User: The target is an ImmA/IrrE family metallo-endopeptidase from Dermabacteraceae. The site combines an exposed strand edge, hydrophobic side chains and arginine-bearing loops, so a binder must deal with backbone hydrogen bonding, nonpolar surface and charge together.

The target sequence is: MECPLPLRTSGRRRRTHHPMTTTSLPDTWTGPTTNQLIDSATDAGLIVCWISPRHPRQAAYAHAGGIIWLRRDLTDAEARSLLAHELGHCYYGDDGPQPPDIEARAWRWAARLLITDGAYAMAERQVGPSVPGLAEHLHVTSEAVAAYQSILRRVA

The starting 65-residue minibinder is: MEIIIDLDDPDNYEVFVNGEKVDQEELEKTVDELVKKYGIKGVNSLSEDDLRFILVEAVLIILRQ

Structure prediction before any mutation:
Amino acid sequence: MECPLPLRTSGRRRRTHHPMTTTSLPDTWTGPTTNQLIDSATDAGLIVCWISPRHPRQAAYAHAGGIIWLRRDLTDAEARSLLAHELGHCYYGDDGPQPPDIEARAWRWAARLLITDGAYAMAERQVGPSVPGLAEHLHVTSEAVAAYQSILRRVA
Amino acid sequence: MEIIIDLDDPDNYEVFVNGEKVDQEELEKTVDELVKKYGIKGVNSLSEDDLRFILVEAVLIILRQ
């Protein structure tokens, strides 16, 4: 990762204003939690900044300052997926507006982080291959599922 | 670091760093100094996007002191 090295470990007593669902994860949900992603980002020296629900964009990454912007009103699935996506931009050093192929690259990076092969296979058996059903079952956004499926097609 | 920027009151901004509120007098002083440094007429002339960047910069200044 090209971001600054982390200076702090997890263990903060207080988490405020990110979407707080009870974190009892299903056994098939083996990717990192939102809190684990926040801890990884802050350990890498990034600033995770929660902003007004009035902001028109749900999330953004400012590479020059190492800032990830996230709306405070995101669901846990949205926060988890969008944070992973912005970390993908950080990993690749993306700065400024991104064309569709760079956005897709960041979503593929996020999908590999959020969705294990085992969890996907189980989810697909249970709810079928439709993106909305899989997204709900896997606790991610549709973009993450679509990106995962695109990885499978590339291997084929 | 984890920051919460609260702009819900348009007349008063608040910032929390790792769950702790940044001292309001120190925050406002630092913001006003940055606004003068950048030649901006006043905080009220900033877009919300620009204000958020100024607030992050102000926090970084405060934490280094």
């Amino acid at each position: 990762m090209e971001c600054p090295l982390p200076l702090r470990t997890s263990g903060r007593r207080r988490r405020t204003h990110h979407p707080m669902t009870t974190t009892s994860l299903p056994d098939t949900w083996t990717g990192p939690t939102t809190n684990q992603l926040i801890d990884s980002a802050t350990d890498a020296g990034l600033i995770v900044c929660w902003i007004s629900p009035r902001h028109p964009r749900q999330a953004a990454y400012a590479h020059a300052g190492g800032i990830i912007w996230l709306r405070r009103d995101l669901t846990d699935a949205e926060a988890r997926s969008l944070l992973a996506h912005e970390l993908g931009h950080c990993y690749y050093g993306d700065d400024g507006p991104q064309p569709p192929d760079i956005e897709a690259r960041a979503w593929r990076w996020a999908a590999r982080l959020l969705i294990t092969d085992g969890a996907y296979a189980m989810a697909e058996r249970q709810v079928g291959p439709s993106v909305p059903g899989l997204a709900e079952h896997l606790h991610v956004t549709s973009e993450a599922v679509a990106a995962y499926q695109s990885i499978l097609r590339r291997v084929a | 670091m984890e920051i919460i920027i609260d702009l819900d009151d348009p007349d008063n901004y608040e910032v929390f760093v790792n769950g702790e509120k940044v001292d309001q007098e120190e925050l406002e002083k630092t913001v006003d100094e940055l606004v003068k440094k950048y030649g901006i007429k006043g905080v009220n002339s900033l877009s919300e996007d620009d204000l958020r960047f100024i607030l992050v910069e102000a926090v970084l200044i405060i934490l280094r002191q």

How do they fit together?

Advisor: All structures here, and all verdicts on whether binding rises, falls or holds, are computed rather than measured. The binder's first strand pairs with the target's backbone at L46, V48 and W50, while its second helix lies across the target's I47, I51, A62, I67 and W69. Acidic binder residues meet the target's R54 and R72. Each mutant is compared with the incumbent, the best design so far.

User: Binder D6, in the first strand, only grazes the target's R72. How would D to N at position 6 change engagement?

Advisor: It is predicted to weaken engagement greatly. N6 still grazes R72, but the binder shifts position. So faint a contact does not explain so large a loss.

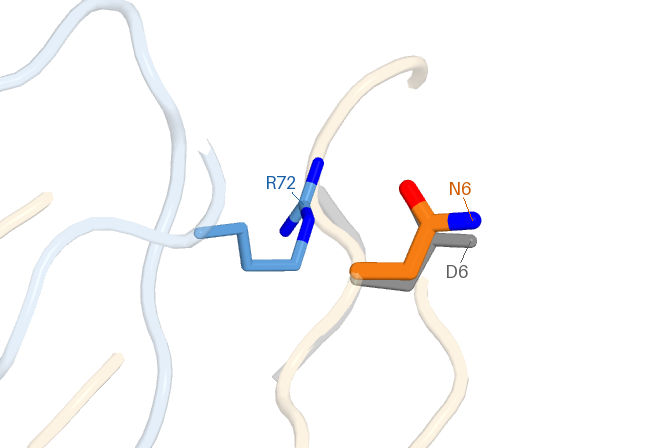
D to N at binder position 6 near target R72, with the old side chain gray, the new one orange and target residues blue. Throughout, dashed lines are the polar contacts of just the one model drawn; the discussion ignores those that don't recur across predictions.

User: Binder E2, in the same strand, rests against the target's I38 and W50 and hydrogen-bonds to W50. What is the expected outcome of E to D at position 2?

Advisor: Probably much diminished binding, and the mutant cannot be placed reliably on the target. Aspartate keeps the charge but is one carbon shorter, so reach may be what matters.

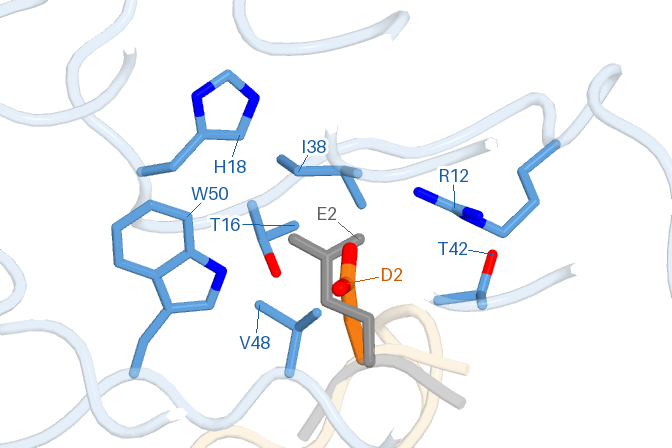
E to D at position 2, overlaid on the earlier pose, with target I38, T42, V48 and W50.

User: Binder E48, in the second helix, forms a salt bridge with the target's R54. True or false: E to A at position 48 strengthens binding.

Advisor: False; predicted binding gets weaker. A48 makes no lasting contact, and the loss of the charge pair is the likely cost.

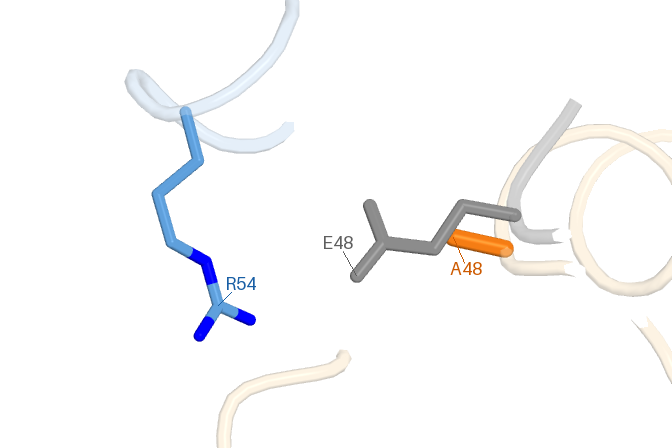
E to A at position 48, with target R54.

User: Binder V56, further along that helix, sits against the target's I67 and W69. Would V to M at position 56 strengthen the grip?

Advisor: No, the predicted grip is far weaker, with no dependable binding arrangement. Methionine is also hydrophobic, but its longer chain may not fit where compact valine does.

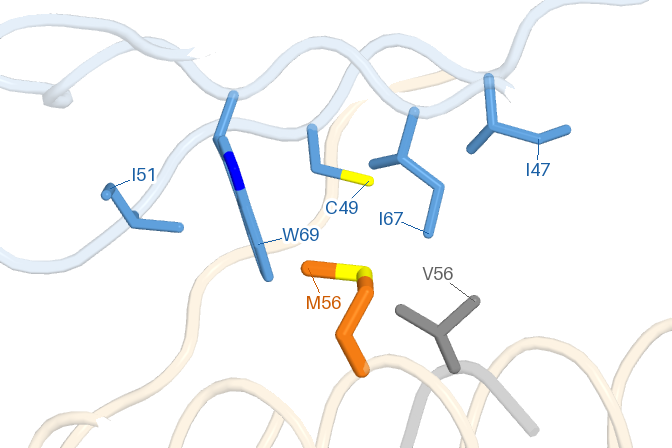
V to M at position 56, with target I47, C49, I51, I67 and W69.

User: Binder R52, also in that helix, lies against the target's I51, H55 and W69 and hydrogen-bonds to H55. With R to F at position 52, does the mutant bind more tightly than the incumbent?

Advisor: No, far less tightly in the prediction, and its placement is uncertain. Phenylalanine offers nonpolar surface but no hydrogen-bonding group, which this spot may need.

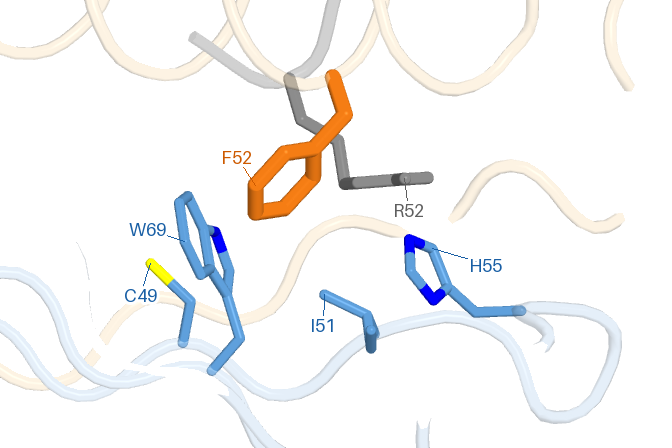
R to F at position 52, with target C49, I51, H55 and W69.

User: Binder D49, in the second helix, also hydrogen-bonds to the target's H55. How would D to E at position 49 change engagement?

Advisor: Predicted engagement is about unchanged, so the incumbent stays. E49 has no steady contact with the target, suggesting that this particular hydrogen bond is dispensable.

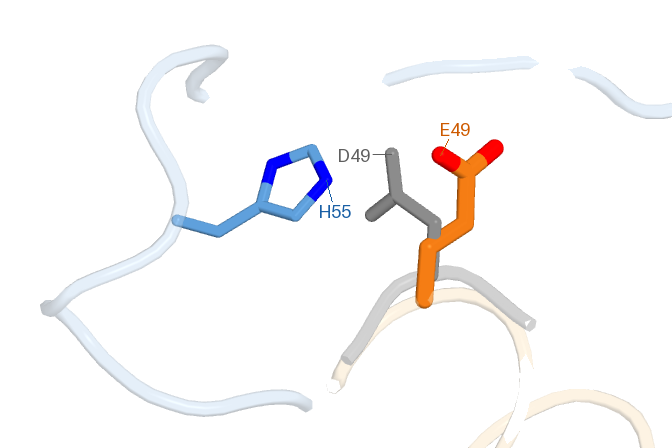
D to E at position 49, with target H55.

User: What is the expected outcome of D to L at position 49, replacing that same partner of H55?

Advisor: Probably diminished binding. L49 also lacks a steady contact. Since glutamate loses the bond without penalty, the likelier cost is trading an acidic, water-friendly group for a greasy one.

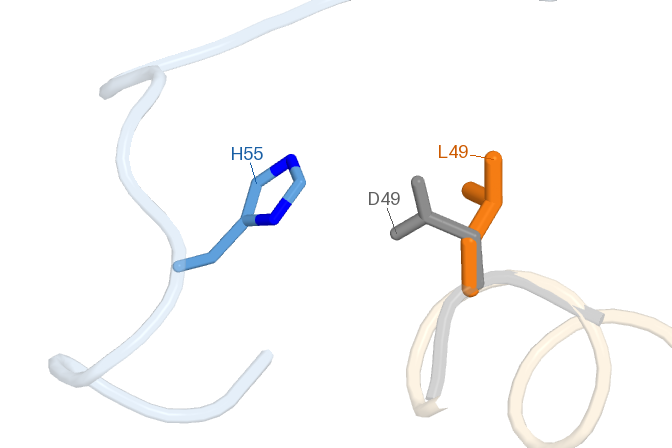
D to L at position 49, with target H55.

User: Binder N18 is in a loop and has no regular contact with the target. True or false: N to E at position 18 strengthens binding.

Advisor: True, predicted binding improves, and this mutant becomes the incumbent. E18 just brushes the target's R14. Attraction to that arginine-rich stretch may help, though the contact is too slight to establish the cause.

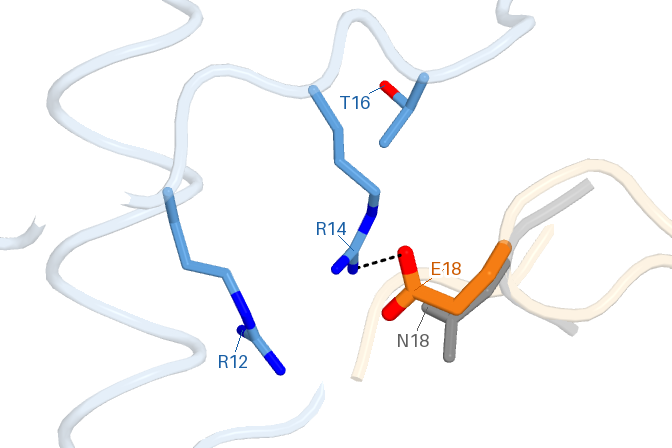
N to E at position 18, with target R12, R14 and T16.

User: Binder I4, in the first strand, leans on the target's W50. Would I to D at position 4 strengthen the grip?

Advisor: No, it weakens the modelled grip. D4 still touches W50 and even adds a salt bridge with the target's R72. That apparently does not repay the loss of a hydrophobic side chain, and aspartate is also a poor strand former.

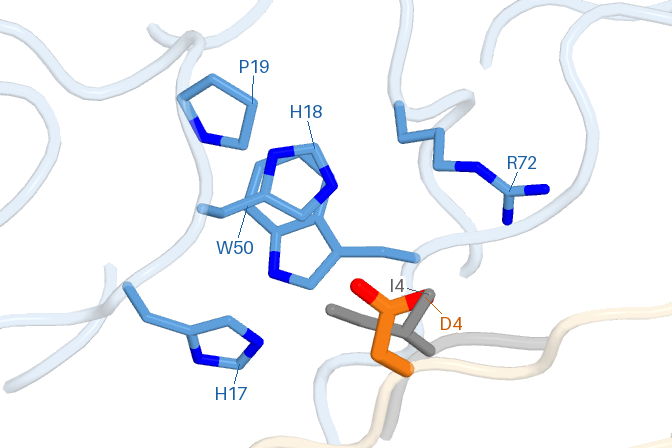
I to D at position 4, with target H17, H18, W50 and R72.

User: Binder F53, in the second helix, nestles against the target's A62, I67 and W69. With F to I at position 53, does the mutant bind more tightly than the incumbent?

Advisor: No, it is predicted to bind far less tightly. I53 scarcely reaches W69, and binder V56 loses its contact with I67. The broad ring probably fills space that isoleucine cannot, helping to seat the helix.

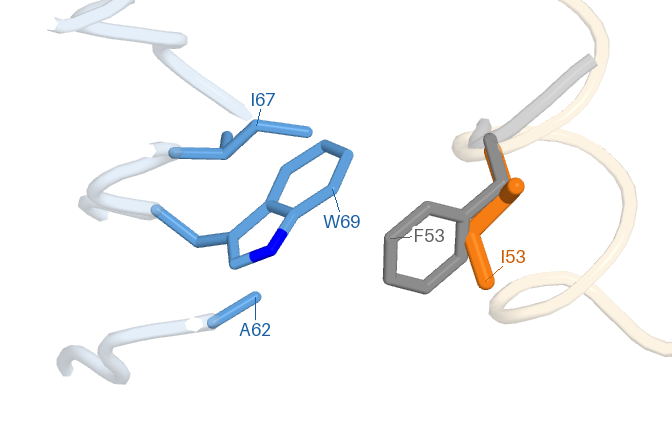
F to I at position 53, with target A62, I67 and W69.

User: Binder D8, in the loop after the first strand, forms a salt bridge with the target's R72 in the incumbent. How would D to Q at position 8 change engagement?

Advisor: It sharply weakens predicted engagement. Q8 only skims the target's R54, and the binder moves. A neutral amide cannot form a salt bridge, so the charge probably anchors this loop.

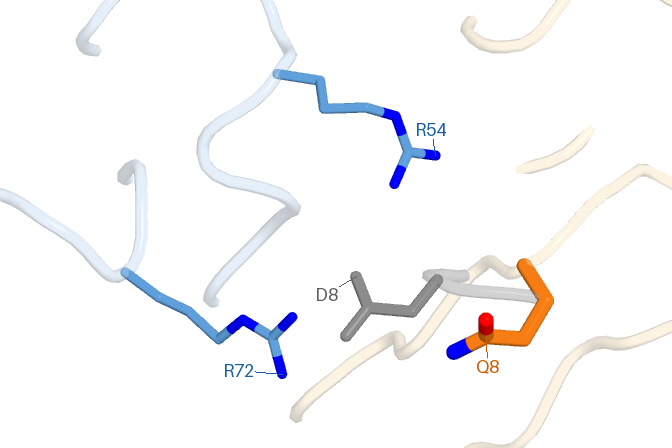
D to Q at position 8, with target R54 and R72.

User: What is the expected outcome of I to F at position 4, where isoleucine contacts the target's W50?

Advisor: Probably unchanged binding, so isoleucine stays. F4 touches the target's H17, H18, W50 and R72, and binder F16 now meets H17. The position seems to accept a larger hydrophobic group, but the wider contact brings no clear gain.

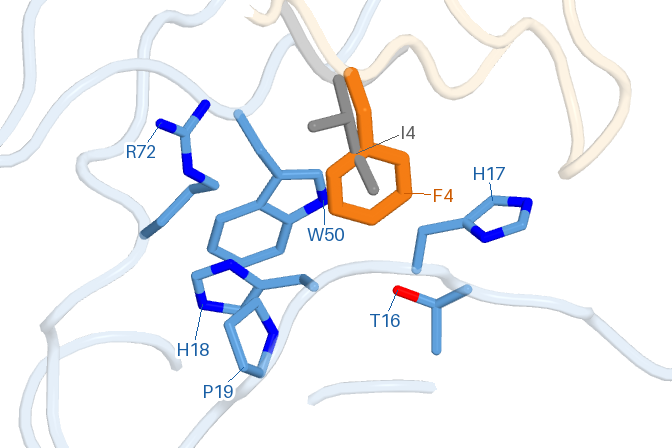
I to F at position 4, with target H17, H18, W50 and R72.

User: Binder I3 rests on the target's I47 and C49, while its backbone pairs with V48 and W50. True or false: I to L at position 3 strengthens binding.

Advisor: True, computed binding improves, and L3 joins E18 in the incumbent. Leucine keeps the same partners and backbone bonds, so the contacts do not explain the gain. Its different branching may simply fit better.

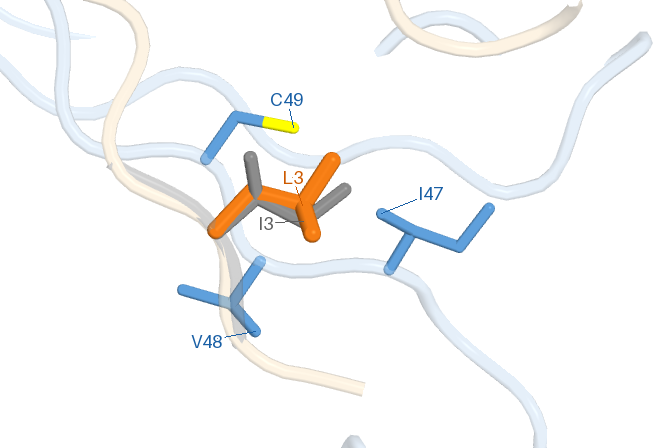
I to L at position 3, with target I47, V48 and C49.

User: Would D to F at position 6, where aspartate is at the fringe of the target's R72, strengthen the grip?

Advisor: No, predicted binding stays roughly where it was, and D6 is kept. F6 lies against R72, as aromatic rings often do with arginine. Negative charge is therefore not essential here. Ring contact may compensate for its loss in a way that asparagine cannot.

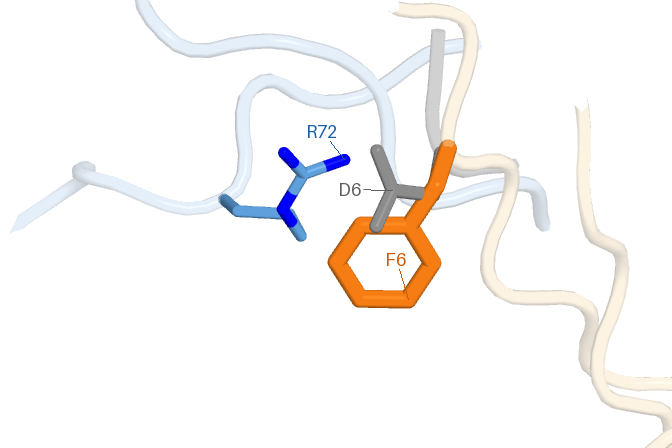
D to F at position 6, with target R72.

User: Binder I5 touches the target's C49 and pairs its backbone with W50. With I to V at position 5, does the mutant bind more tightly than the incumbent?

Advisor: No, less tightly by prediction. V5 keeps both interactions, and binder D8 gains a hydrogen bond to the target's S52 and a salt bridge with R72. The contacts do not account for the decline, although the smaller side chain may leave a gap.

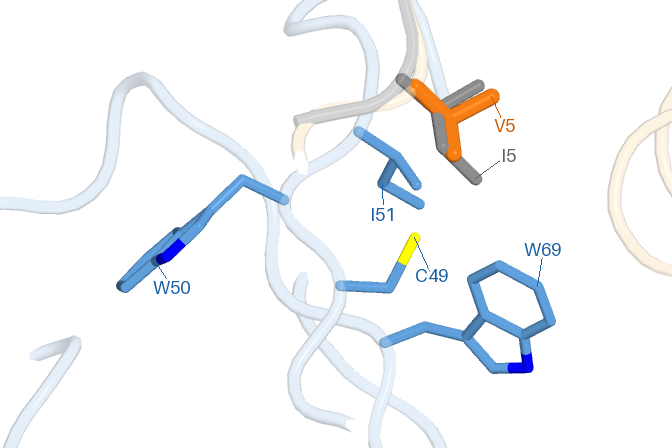
I to V at position 5, with target C49, W50, I51 and W69.

User: Binder R52 still contacts the target's I51 and W69 and hydrogen-bonds to H55. How would R to Y at position 52 change engagement?

Advisor: It strengthens predicted engagement, and Y52 is carried forward. The ring lies against I51 and W69, and a hydrogen bond to the backbone of the target's S52 replaces the one to H55. Arginine and tyrosine both combine packing surface with a polar tip, which phenylalanine lacks. That points to the hydroxyl, although phenylalanine was tested before positions 3 and 18 changed.

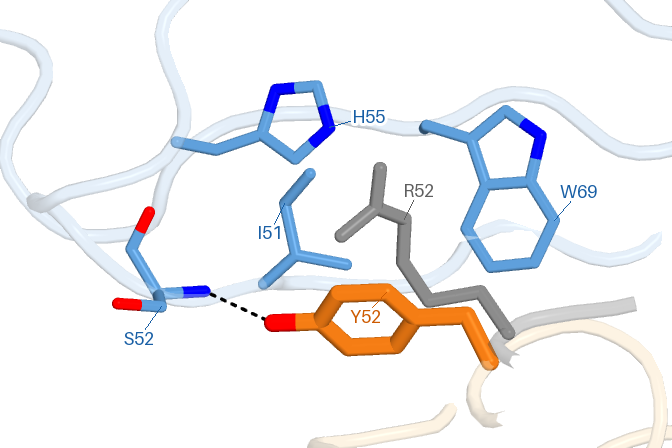
R to Y at position 52, with target I51, S52, H55 and W69.

User: Binder E28, in the first helix, makes no sustained contact with the target. What is the expected outcome of E to K at position 28?

Advisor: Probably unchanged binding, and the incumbent stands. K28 makes no sustained contact either, so the reversed charge is presumably too remote to matter.

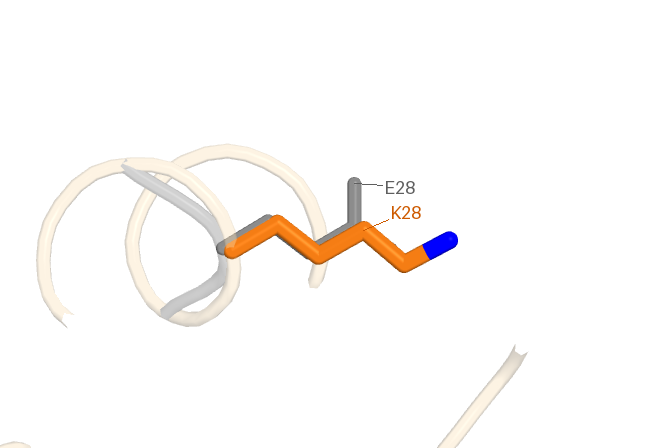
E to K at position 28, with no target residue close enough to draw.

User: Which design is best overall?

Advisor: The one combining I to L at position 3, N to E at position 18 and R to Y at position 52. It is predicted to bind far better than the start, and its interface is modelled with confidence.

Its sequence is: MELIIDLDDPDNYEVFVEGEKVDQEELEKTVDELVKKYGIKGVNSLSEDDLYFILVEAVLIILRQ

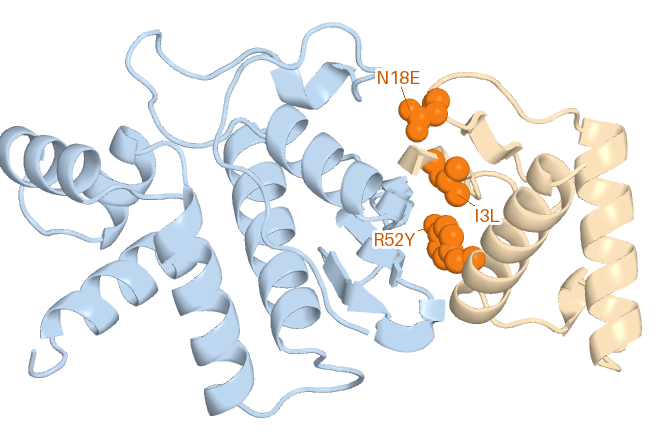
The final complex, with the target pale blue, the binder pale orange and the substituted side chains as orange spheres.

User: What does this target want from a binder?

Advisor: The predictions favor a strand, binder positions 1 to 5, paired with the target's backbone from L46 to W50. They prefer glutamate's reach at 2, leucine at 3, a hydrophobic side chain at 4 and isoleucine over valine at 5.

On the helix, they favor a ring with a hydrogen-bonding tip at 52, a broad aromatic at 53 and compact valine at 56, all against the target's W69 and its neighbors. Binder L60 also covers the target's I47, but is untested.

Around this core, they favor acids: at 8 for the target's R54 and R72, at 18 near R14, and at 49 near H55. Glutamate also beats alanine at 48, although its salt bridge is absent from the final model.

They disfavor shortening the side chain at 2, 5 or 53, lengthening it at 56, neutralizing 8, and using aspartate at 4, asparagine at 6, leucine at 49 or phenylalanine at 52. Neither a chemically similar replacement nor an added contact guarantees that predicted binding will hold.